User: The target is the head-to-tail adaptor from Caudoviricetes.

Target sequence: MAEQSAIDAVKLQLADEANDLGITDVVIGGWLDSGLTETKTILAGWRAIAAKSAATEDVSESGSSRTIRLHERAIEMIRDWQSRADAEDKATMTDPLGRGRFASHRITRV

Starting minibinder: MKTAKELLKEAKELLKKLKKLTAGSPPFQGAIEYNEQILEILVAAADGGYDDERLKEIFEFILDDLEEMYEAVKKLKKKQKSQ

Predicted structure:
């Protein structure tokens, strides 16, 4: 089971609104328990924020300035946390025998 | 280049596989259901006429998350089985 301290560390990196958007301790803990690293869990959180704030923005008529800013921030945070996750994956691909697994059978998604 | 419909289909297939792989005991069912909820919200937004390019990008993000979860759970299950 994911420790509360890891859940709390993830929460510190997400928006204050995350809990209201359904990104609760249960969800974060579940992402960590599935095997995601803290970095990838934070990334998943910001991607969910982007998705929910995009849907709210799509209603368009009464979206608040705060929701629009949150969506834009989420896109920026996704870029940052994606870069961190890529660096993490690169570090874990290092094999004592020196084989470059990154280049073998994986295609980087857009 | 995949369409939004193709991405949605892939995401739903991954969710189904993830649910089957984790059936019986996993404590992270809430996280899986949350990802499914997010995907359903995006489908509804697409039907409402939101910018298809942004929604397609976000679909790709959610698909990537599901792939990472699926691969991570496979590794956990493989380690357990090897013991």
């Amino acid at each position: 089971m994911a420790e509360q301290s890891a859940i709390d560390a993830v929460k510190l990196q997400l928006a204050d609104e995350a809990n209201d958007l359904g990104i609760t301790d249960v969800v974060i803990g579940g992402w960590l328990d599935s095997g995601l690293t803290e970095t990838k869990t934070i990334l998943a959180g910001w991607r969910a924020i982007a998705a929910k704030s995009a849907a709210t923005e799509d209603v368009s008529e009464s979206g608040s300035s705060r929701t629009i800013r949150l969506h834009e921030r989420a896109i920026e945070m996704i870029r940052d946390w994606q870069s961190r996750a890529d660096a993490e994956d690169k570090a874990t691909m290092t094999d004592p025998l020196g084989r470059g697994r990154f280049a073998s059978h994986r295609i980087t998604r857009v | 280049m995949k369409t939004a419909k193709e991405l949605l289909k892939e995401a739903k297939e991954l969710l189904k596989k993830l649910k089957k792989l984790t059936a019986g005991s996993p404590p992270f069912q809430g996280a899986i259901e949350y990802n499914e909820q997010i995907l359903e919200i995006l489908v509804a937004a697409a039907d409402g006429g939101y910018d298809d390019e942004r929604l397609k990008e976000i679909f790709e993000f959610i698909l990537d998350d599901l792939e990472e979860m699926y691969e991570a759970v496979k590794k956990l299950k493989k380690k357990q089985k090897s013991q």

All structures and binding outcomes here are computed predictions, not measurements.

What does R54->Q + E67->L do to the binder in the first round?

Expert: Both sit in binder helix 3, where R54 hydrogen-bonds to target H71 and E67 forms a salt bridge with target R109. The variant ranks far worse than the starting design, which remains the baseline. It has no reliable bound position. Losing those polar interactions may be responsible, but the two replacements cannot be judged separately.

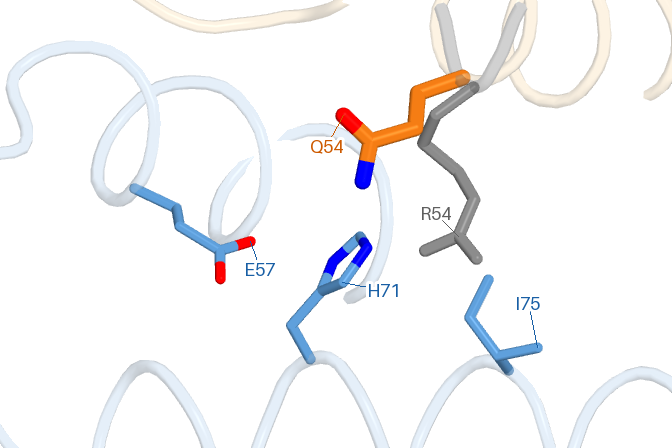
R54->Q near target E57, H71 and I75, with the variant laid onto the earlier pose, the old side chain gray, the new one orange and target residues blue. In every panel, a dashed line is a polar contact in that particular model; the text counts only contacts that most of the models share.

User: How about R54->K + L76->I?

Expert: Binder R54 bonds to target H71, while L76, further along helix 3, only grazes target D33 and S34. The predicted loss is large. K54 hardly reaches target H71, and I76 brushes target D33, S34 and G35. Either the lost hydrogen bond or isoleucine's branching near the helix backbone could contribute.

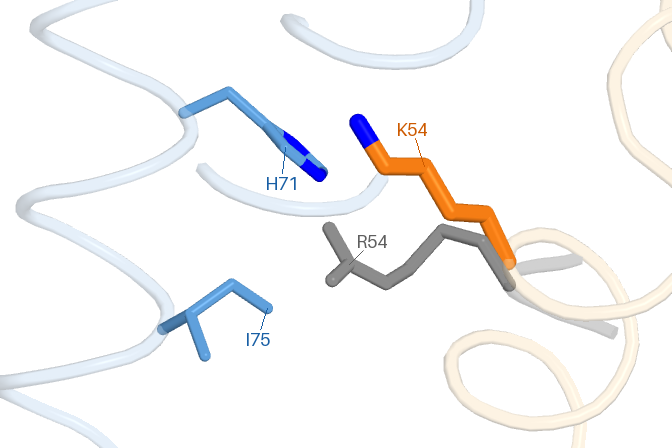
R54->K beside target H71 and I75.

User: What happens with K2->R + D65->N?

Expert: Binder K2, in a loop, has no stable target contact. D65, in helix 3, rests against target A44 and pairs with the charge of target R47. The ranking is about the same, so neither replacement is kept. R2 skims target R109, and N65 hydrogen-bonds to target R47 and the backbone of A44. These bonds may offset the lost salt bridge in this combination, though contacts shift elsewhere too.

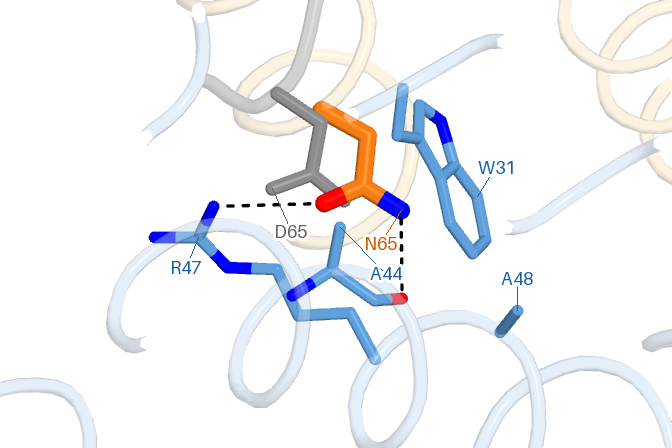
D65->N among target W31, A44, R47 and A48.

User: And D64->E + D65->N?

Expert: In helix 3, binder D64 forms salt bridges with target R47 and R109, and D65 meets target A44 and R47. Predicted binding is essentially unchanged, and the baseline stays. E64 keeps the bridge to R47 but loses R109, while N65 bonds as in the previous round. This suggests that the link from position 64 to target R109 is dispensable here.

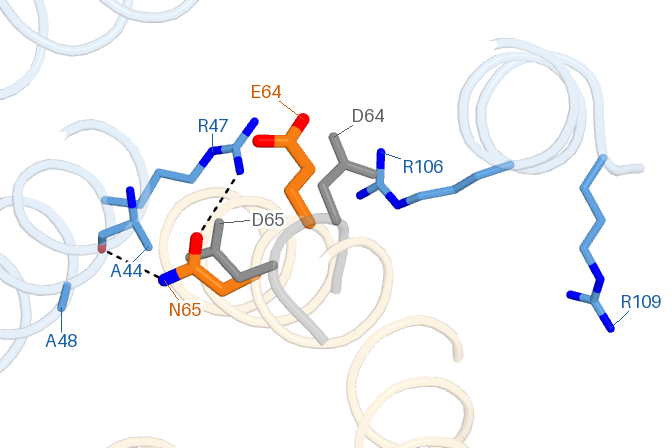
D64->E + D65->N with target A44, R47, A48, R106 and R109.

User: What does L76->A do alone?

Expert: Binder L76 makes only glancing contact with target D33 and S34. The variant is predicted to bind more weakly and is dropped. A76 has no lasting target contact, and packing is lost between binder P27 and target M1 and between binder I62 and target R47. Leucine may support this edge of the interface more than its light contacts imply.

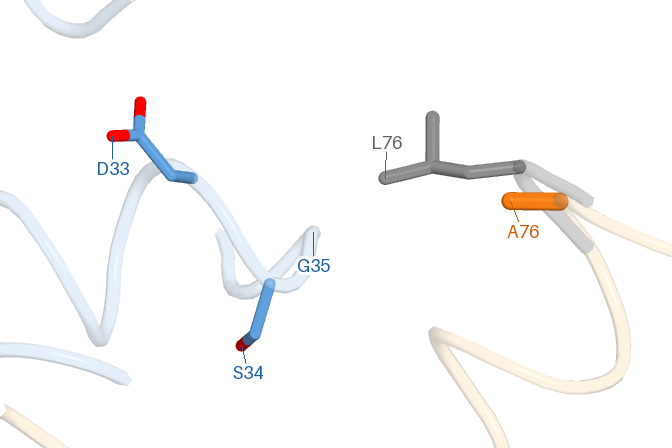
L76->A near target D33, S34 and G35.

User: How does E68->R + L76->F fare?

Expert: Binder E68, in helix 3, forms a salt bridge with target K40 while lying near the like charge of target D89. L76 grazes target D33 and S34. This is expected to be a much weaker binder, with no dependable placement. Arginine could repel target K40, and phenylalanine may fit poorly, but neither effect is isolated.

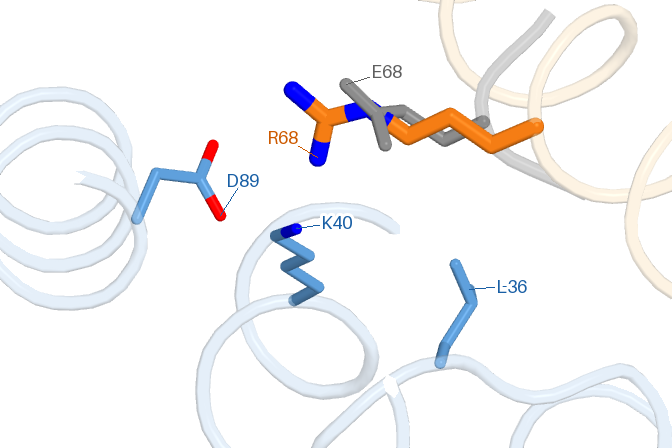
E68->R beside target L36, K40 and D89.

User: What about R54->K + A72->Q?

Expert: Binder R54 bonds to target H71, and A72, also in helix 3, lies against target G35. The pair ranks about level with the baseline and is not adopted. K54 touches target H71 and forms a salt bridge with target E57, while Q72 still meets G35. Lysine can thus be tolerated at 54, which casts suspicion on L76->I in the second round without proving it responsible.

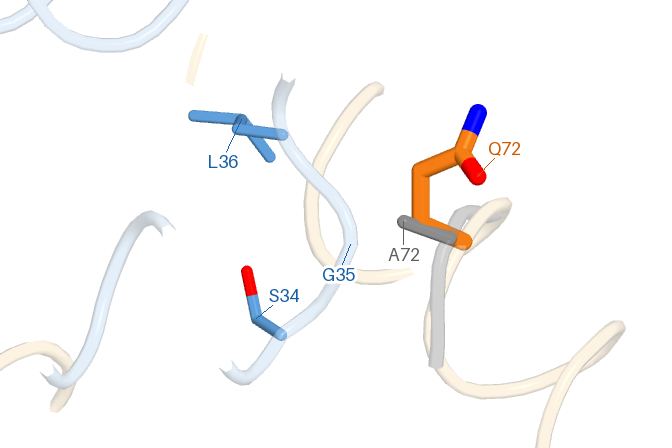
A72->Q next to target S34, G35 and L36.

User: What comes of F61->L?

Expert: Binder F61, in helix 3, packs against target R47 and I78 and makes a backbone hydrogen bond to R47. The predicted effect is neutral, so phenylalanine stays. L61 preserves those interactions, suggesting that a suitably shaped hydrophobic side chain can serve without an aromatic ring.

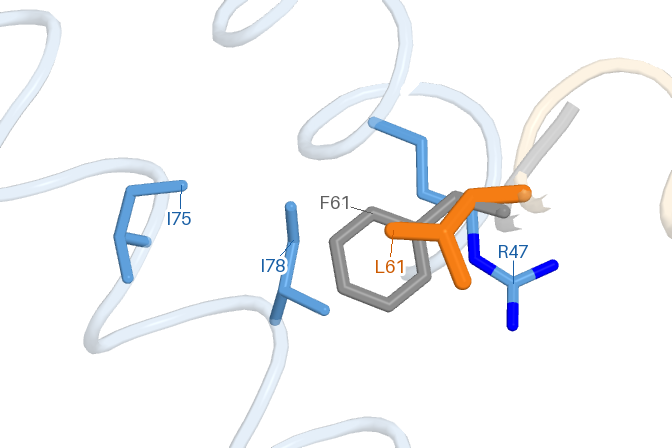
F61->L with target R47, I75 and I78.

User: And D64->F?

Expert: Binder D64 pairs with the positive charges of target R47 and R109. The replacement brings a large predicted loss, and no convincing complex emerges. Since glutamate is tolerated alongside D65->N, the likely problem is putting a bulky, uncharged ring where the target's arginines favor an acid.

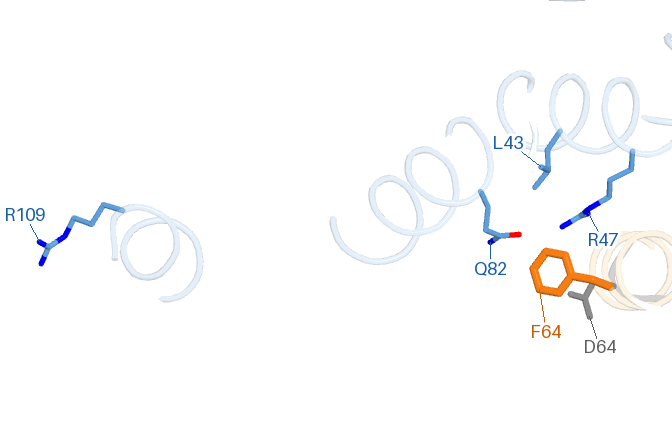
D64->F among target L43, R47, Q82 and R109.

User: What is the effect of N35->M?

Expert: Binder N35, in helix 2, hydrogen-bonds to target W31. The ranking hardly moves, and the baseline is retained. M35 lies against the same tryptophan, so nonpolar packing plausibly substitutes for the hydrogen bond.

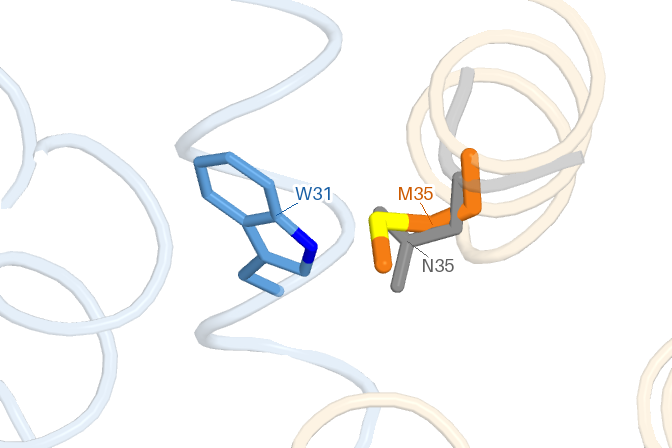
N35->M beside target W31.

User: How does I62->Q turn out?

Expert: Binder I62, in helix 3, rests against target R47. With glutamine, the design is predicted to bind far more weakly and cannot be placed reliably. Isoleucine may cover the nonpolar stretch of that arginine or help hold the binder's helices together, and a polar amide would suit either role less well.

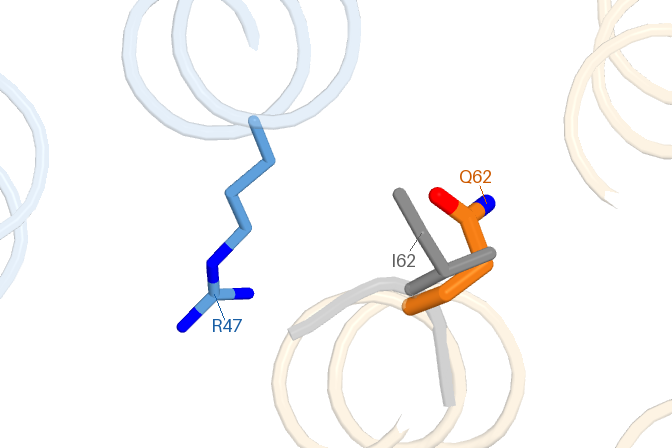
I62->Q next to target R47.

User: What about E60->D + E68->P?

Expert: Both are in helix 3, where binder E60 has no persistent target contact and E68 bridges to target K40. The predicted effect is strongly negative, and the bound arrangement is uncertain. Proline removes the charge and tends to break helices, making it the likelier cause, although E60->D may contribute.

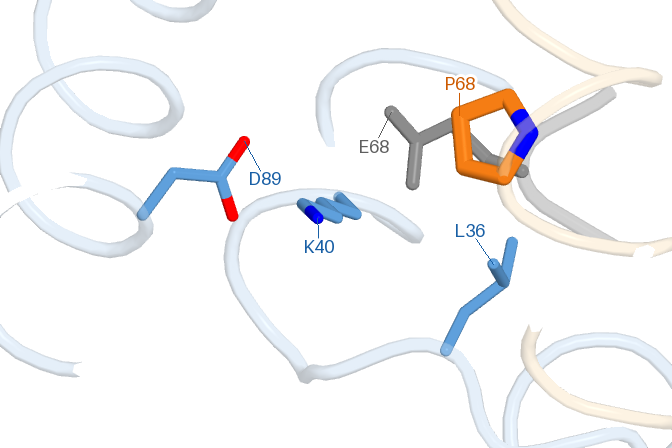
E68->P near target L36, K40 and D89, with the variant laid onto the earlier pose.

User: And F61->I + L63->W?

Expert: Binder F61 contacts target R47 and I78, while L63, on the same helix, just brushes target R109. The variant ranks far worse, with no trustworthy pose from which to read contacts. Isoleucine branches closer to the backbone than the tolerated leucine at 61, and tryptophan adds considerable bulk at 63. Either could disturb the packing.

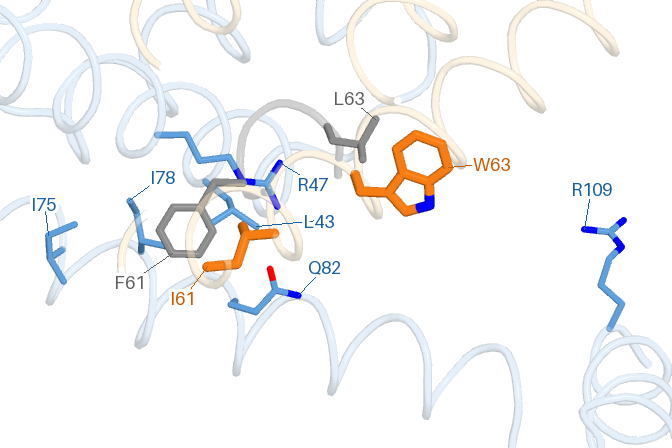
F61->I + L63->W with target L43, R47, I75, I78, Q82 and R109.

User: What does P27->A + Y34->H do?

Expert: Binder P27, in a loop, touches target M1 and D33. Y34, in helix 2, hydrogen-bonds to the backbone of target L21 and nestles among target G22, I23, V27, W31, A48 and K52. A weaker binder is expected. A27 only skims target G30 and D33. H34 keeps target V27, W31 and K52, hydrogen-bonding to the lysine, but loses the rest. The smaller ring probably fills this site less well, though the loop replacement may also matter.

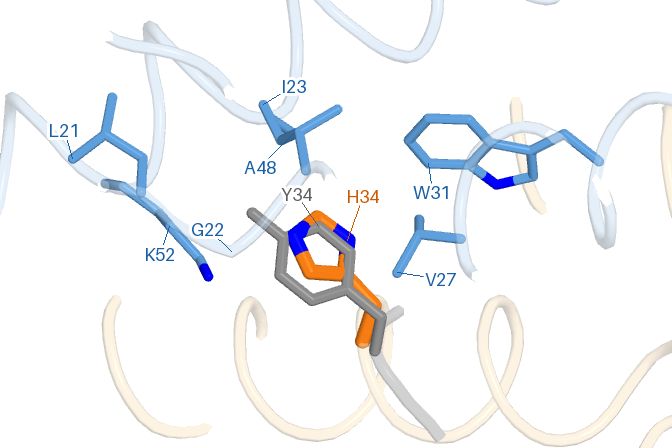
Y34->H among target L21, G22, I23, V27, W31, A48 and K52.

User: How does Y50->R fare?

Expert: Binder Y50, in the loop between helices 2 and 3, lies against target A54 and D58. The variant is predicted to bind more tightly and becomes the baseline. R50 trades that packing for a hydrogen bond to the backbone of target A54. A long, flexible hydrogen-bond donor may suit the backbone carbonyl there better than the ring does.

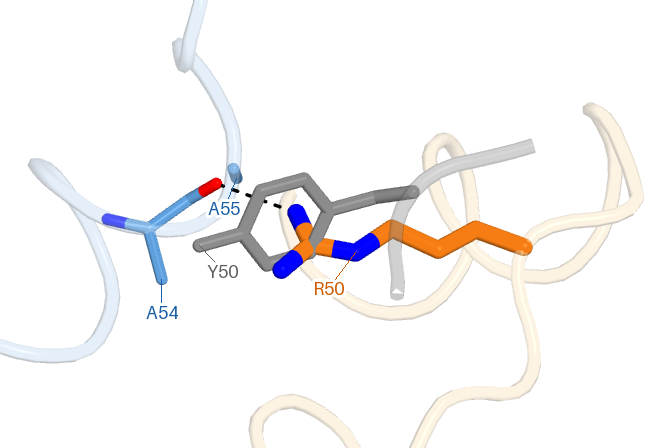
Y50->R near target A54 and A55, with the old binder laid onto the new pose.

User: With R50 carried forward, what about F61->Q + L76->V?

Expert: Binder F61 packs against target R47 and I78, and L76 grazes target D33 and S34. The result is a large predicted loss, so both are discarded. Q61 hydrogen-bonds to target R47 but leaves I78, and V76 makes no stable contact. Binder D64 also loses its salt bridge to R47. Reduced hydrophobic contact at either replaced position could explain the outcome.

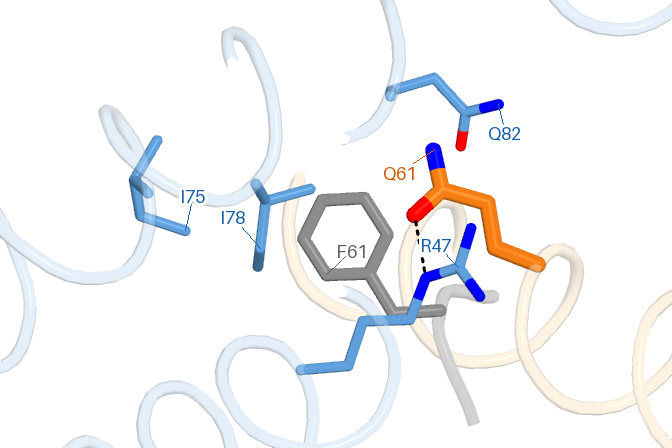
F61->Q with target R47, I75, I78 and Q82.

User: What happens with Q37->E + L63->I?

Expert: In this baseline, neither binder Q37 in helix 2 nor L63 in helix 3 steadily contacts the target, although Q37 hydrogen-bonds to target K52 in the starting design. The pair ranks better and joins R50 in the baseline. E37 forms a salt bridge with target K52, while I63 stays off the interface. The new charge pair is the likelier source of the predicted gain, but this round does not isolate it.

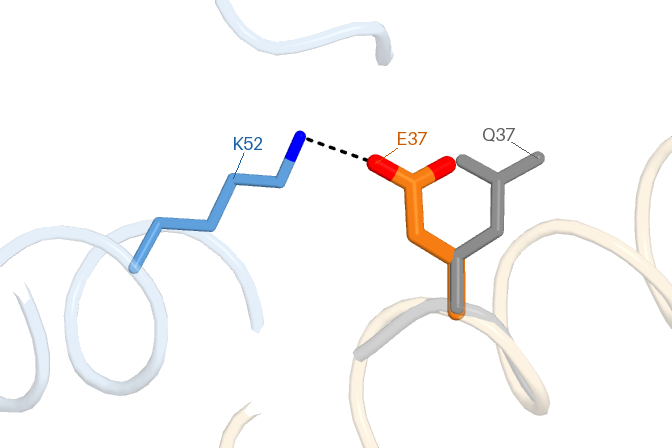
Q37->E beside target K52.

User: What does D65->N do by itself on this baseline?

Expert: Binder D65 still touches target A44 and bridges to target R47. The predicted effect is negative, so aspartate stays. N65 again hydrogen-bonds to R47 and the A44 backbone, and binder N35 again loses its bond to target W31. The same changes appear in the earlier neutral rounds, so they do not explain the difference. The cost of losing this charge may depend on the surrounding sequence.

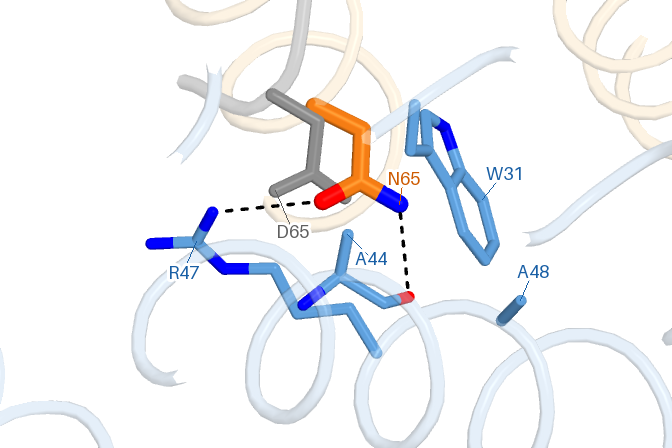
D65->N with target W31, A44, R47 and A48.

User: And K78->A?

Expert: Binder K78, in helix 3, has no steady partner on the target. Predicted binding is about the same, and the replacement is not kept. A78 has no partner either, consistent with a position outside the interface.

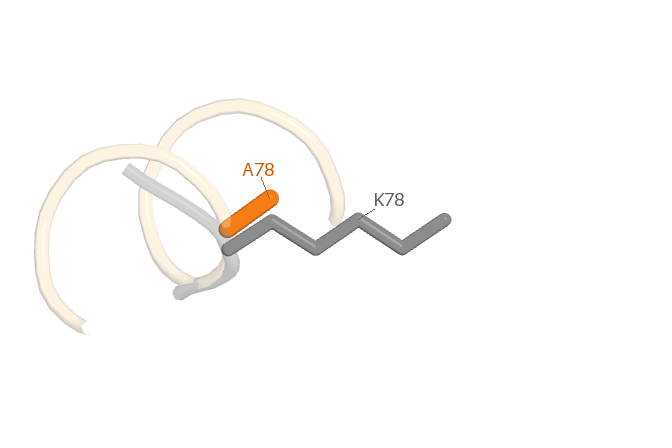
K78->A, with no target residue close enough to be drawn.

User: Which design ranks best overall?

Expert: The one carrying Q37->E + Y50->R + L63->I. It is predicted to bind more tightly than the starting design, and its interface is modelled with confidence.

Final sequence: MKTAKELLKEAKELLKKLKKLTAGSPPFQGAIEYNEEILEILVAAADGGRDDERLKEIFEFIIDDLEEMYEAVKKLKKKQKSQ

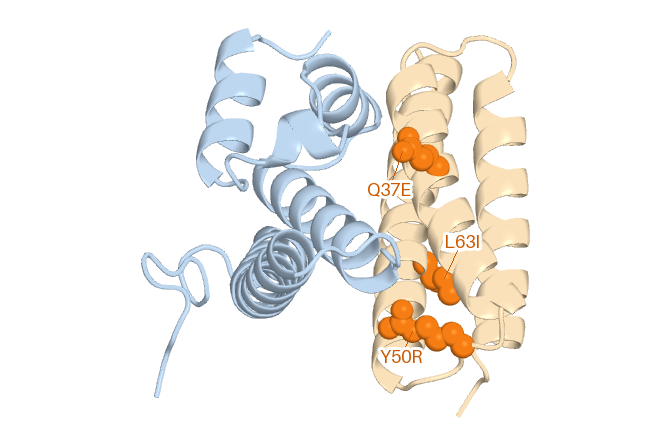
The whole final complex, with the target pale blue, the binder pale orange and the side chains from Q37->E + Y50->R + L63->I as orange spheres.

User: What does this target want from a binder?

Expert: The predictions favor hydrophobic packing from helices 2 and 3, with acids facing the target's basic residues. Binder E37 pairs with target K52, D64 and D65 with target R47, and E68 with target K40. In the connecting loop, arginine is preferred to tyrosine at 50 and reaches the backbone of target A54.

Around target R47 and I78, they favor phenylalanine or leucine at binder position 61, and isoleucine over glutamine at 62. Near target W31, binder Y34 offers a large ring and a hydrogen bond, while position 35 accepts asparagine or methionine. Leucine is worth retaining at 76, beside target S34. Binder F28, I38, I41, L42, I58 and M69 add nonpolar contact, though no round tests them.

The predictions disfavor phenylalanine at 64, glutamine at 62, alanine at 76 and, in the final sequence, asparagine at 65. Arginine or proline at 68, histidine at 34, and isoleucine or glutamine at 61 also look risky, as does removing the charges at 54 and 67 together, but that evidence comes only from paired replacements.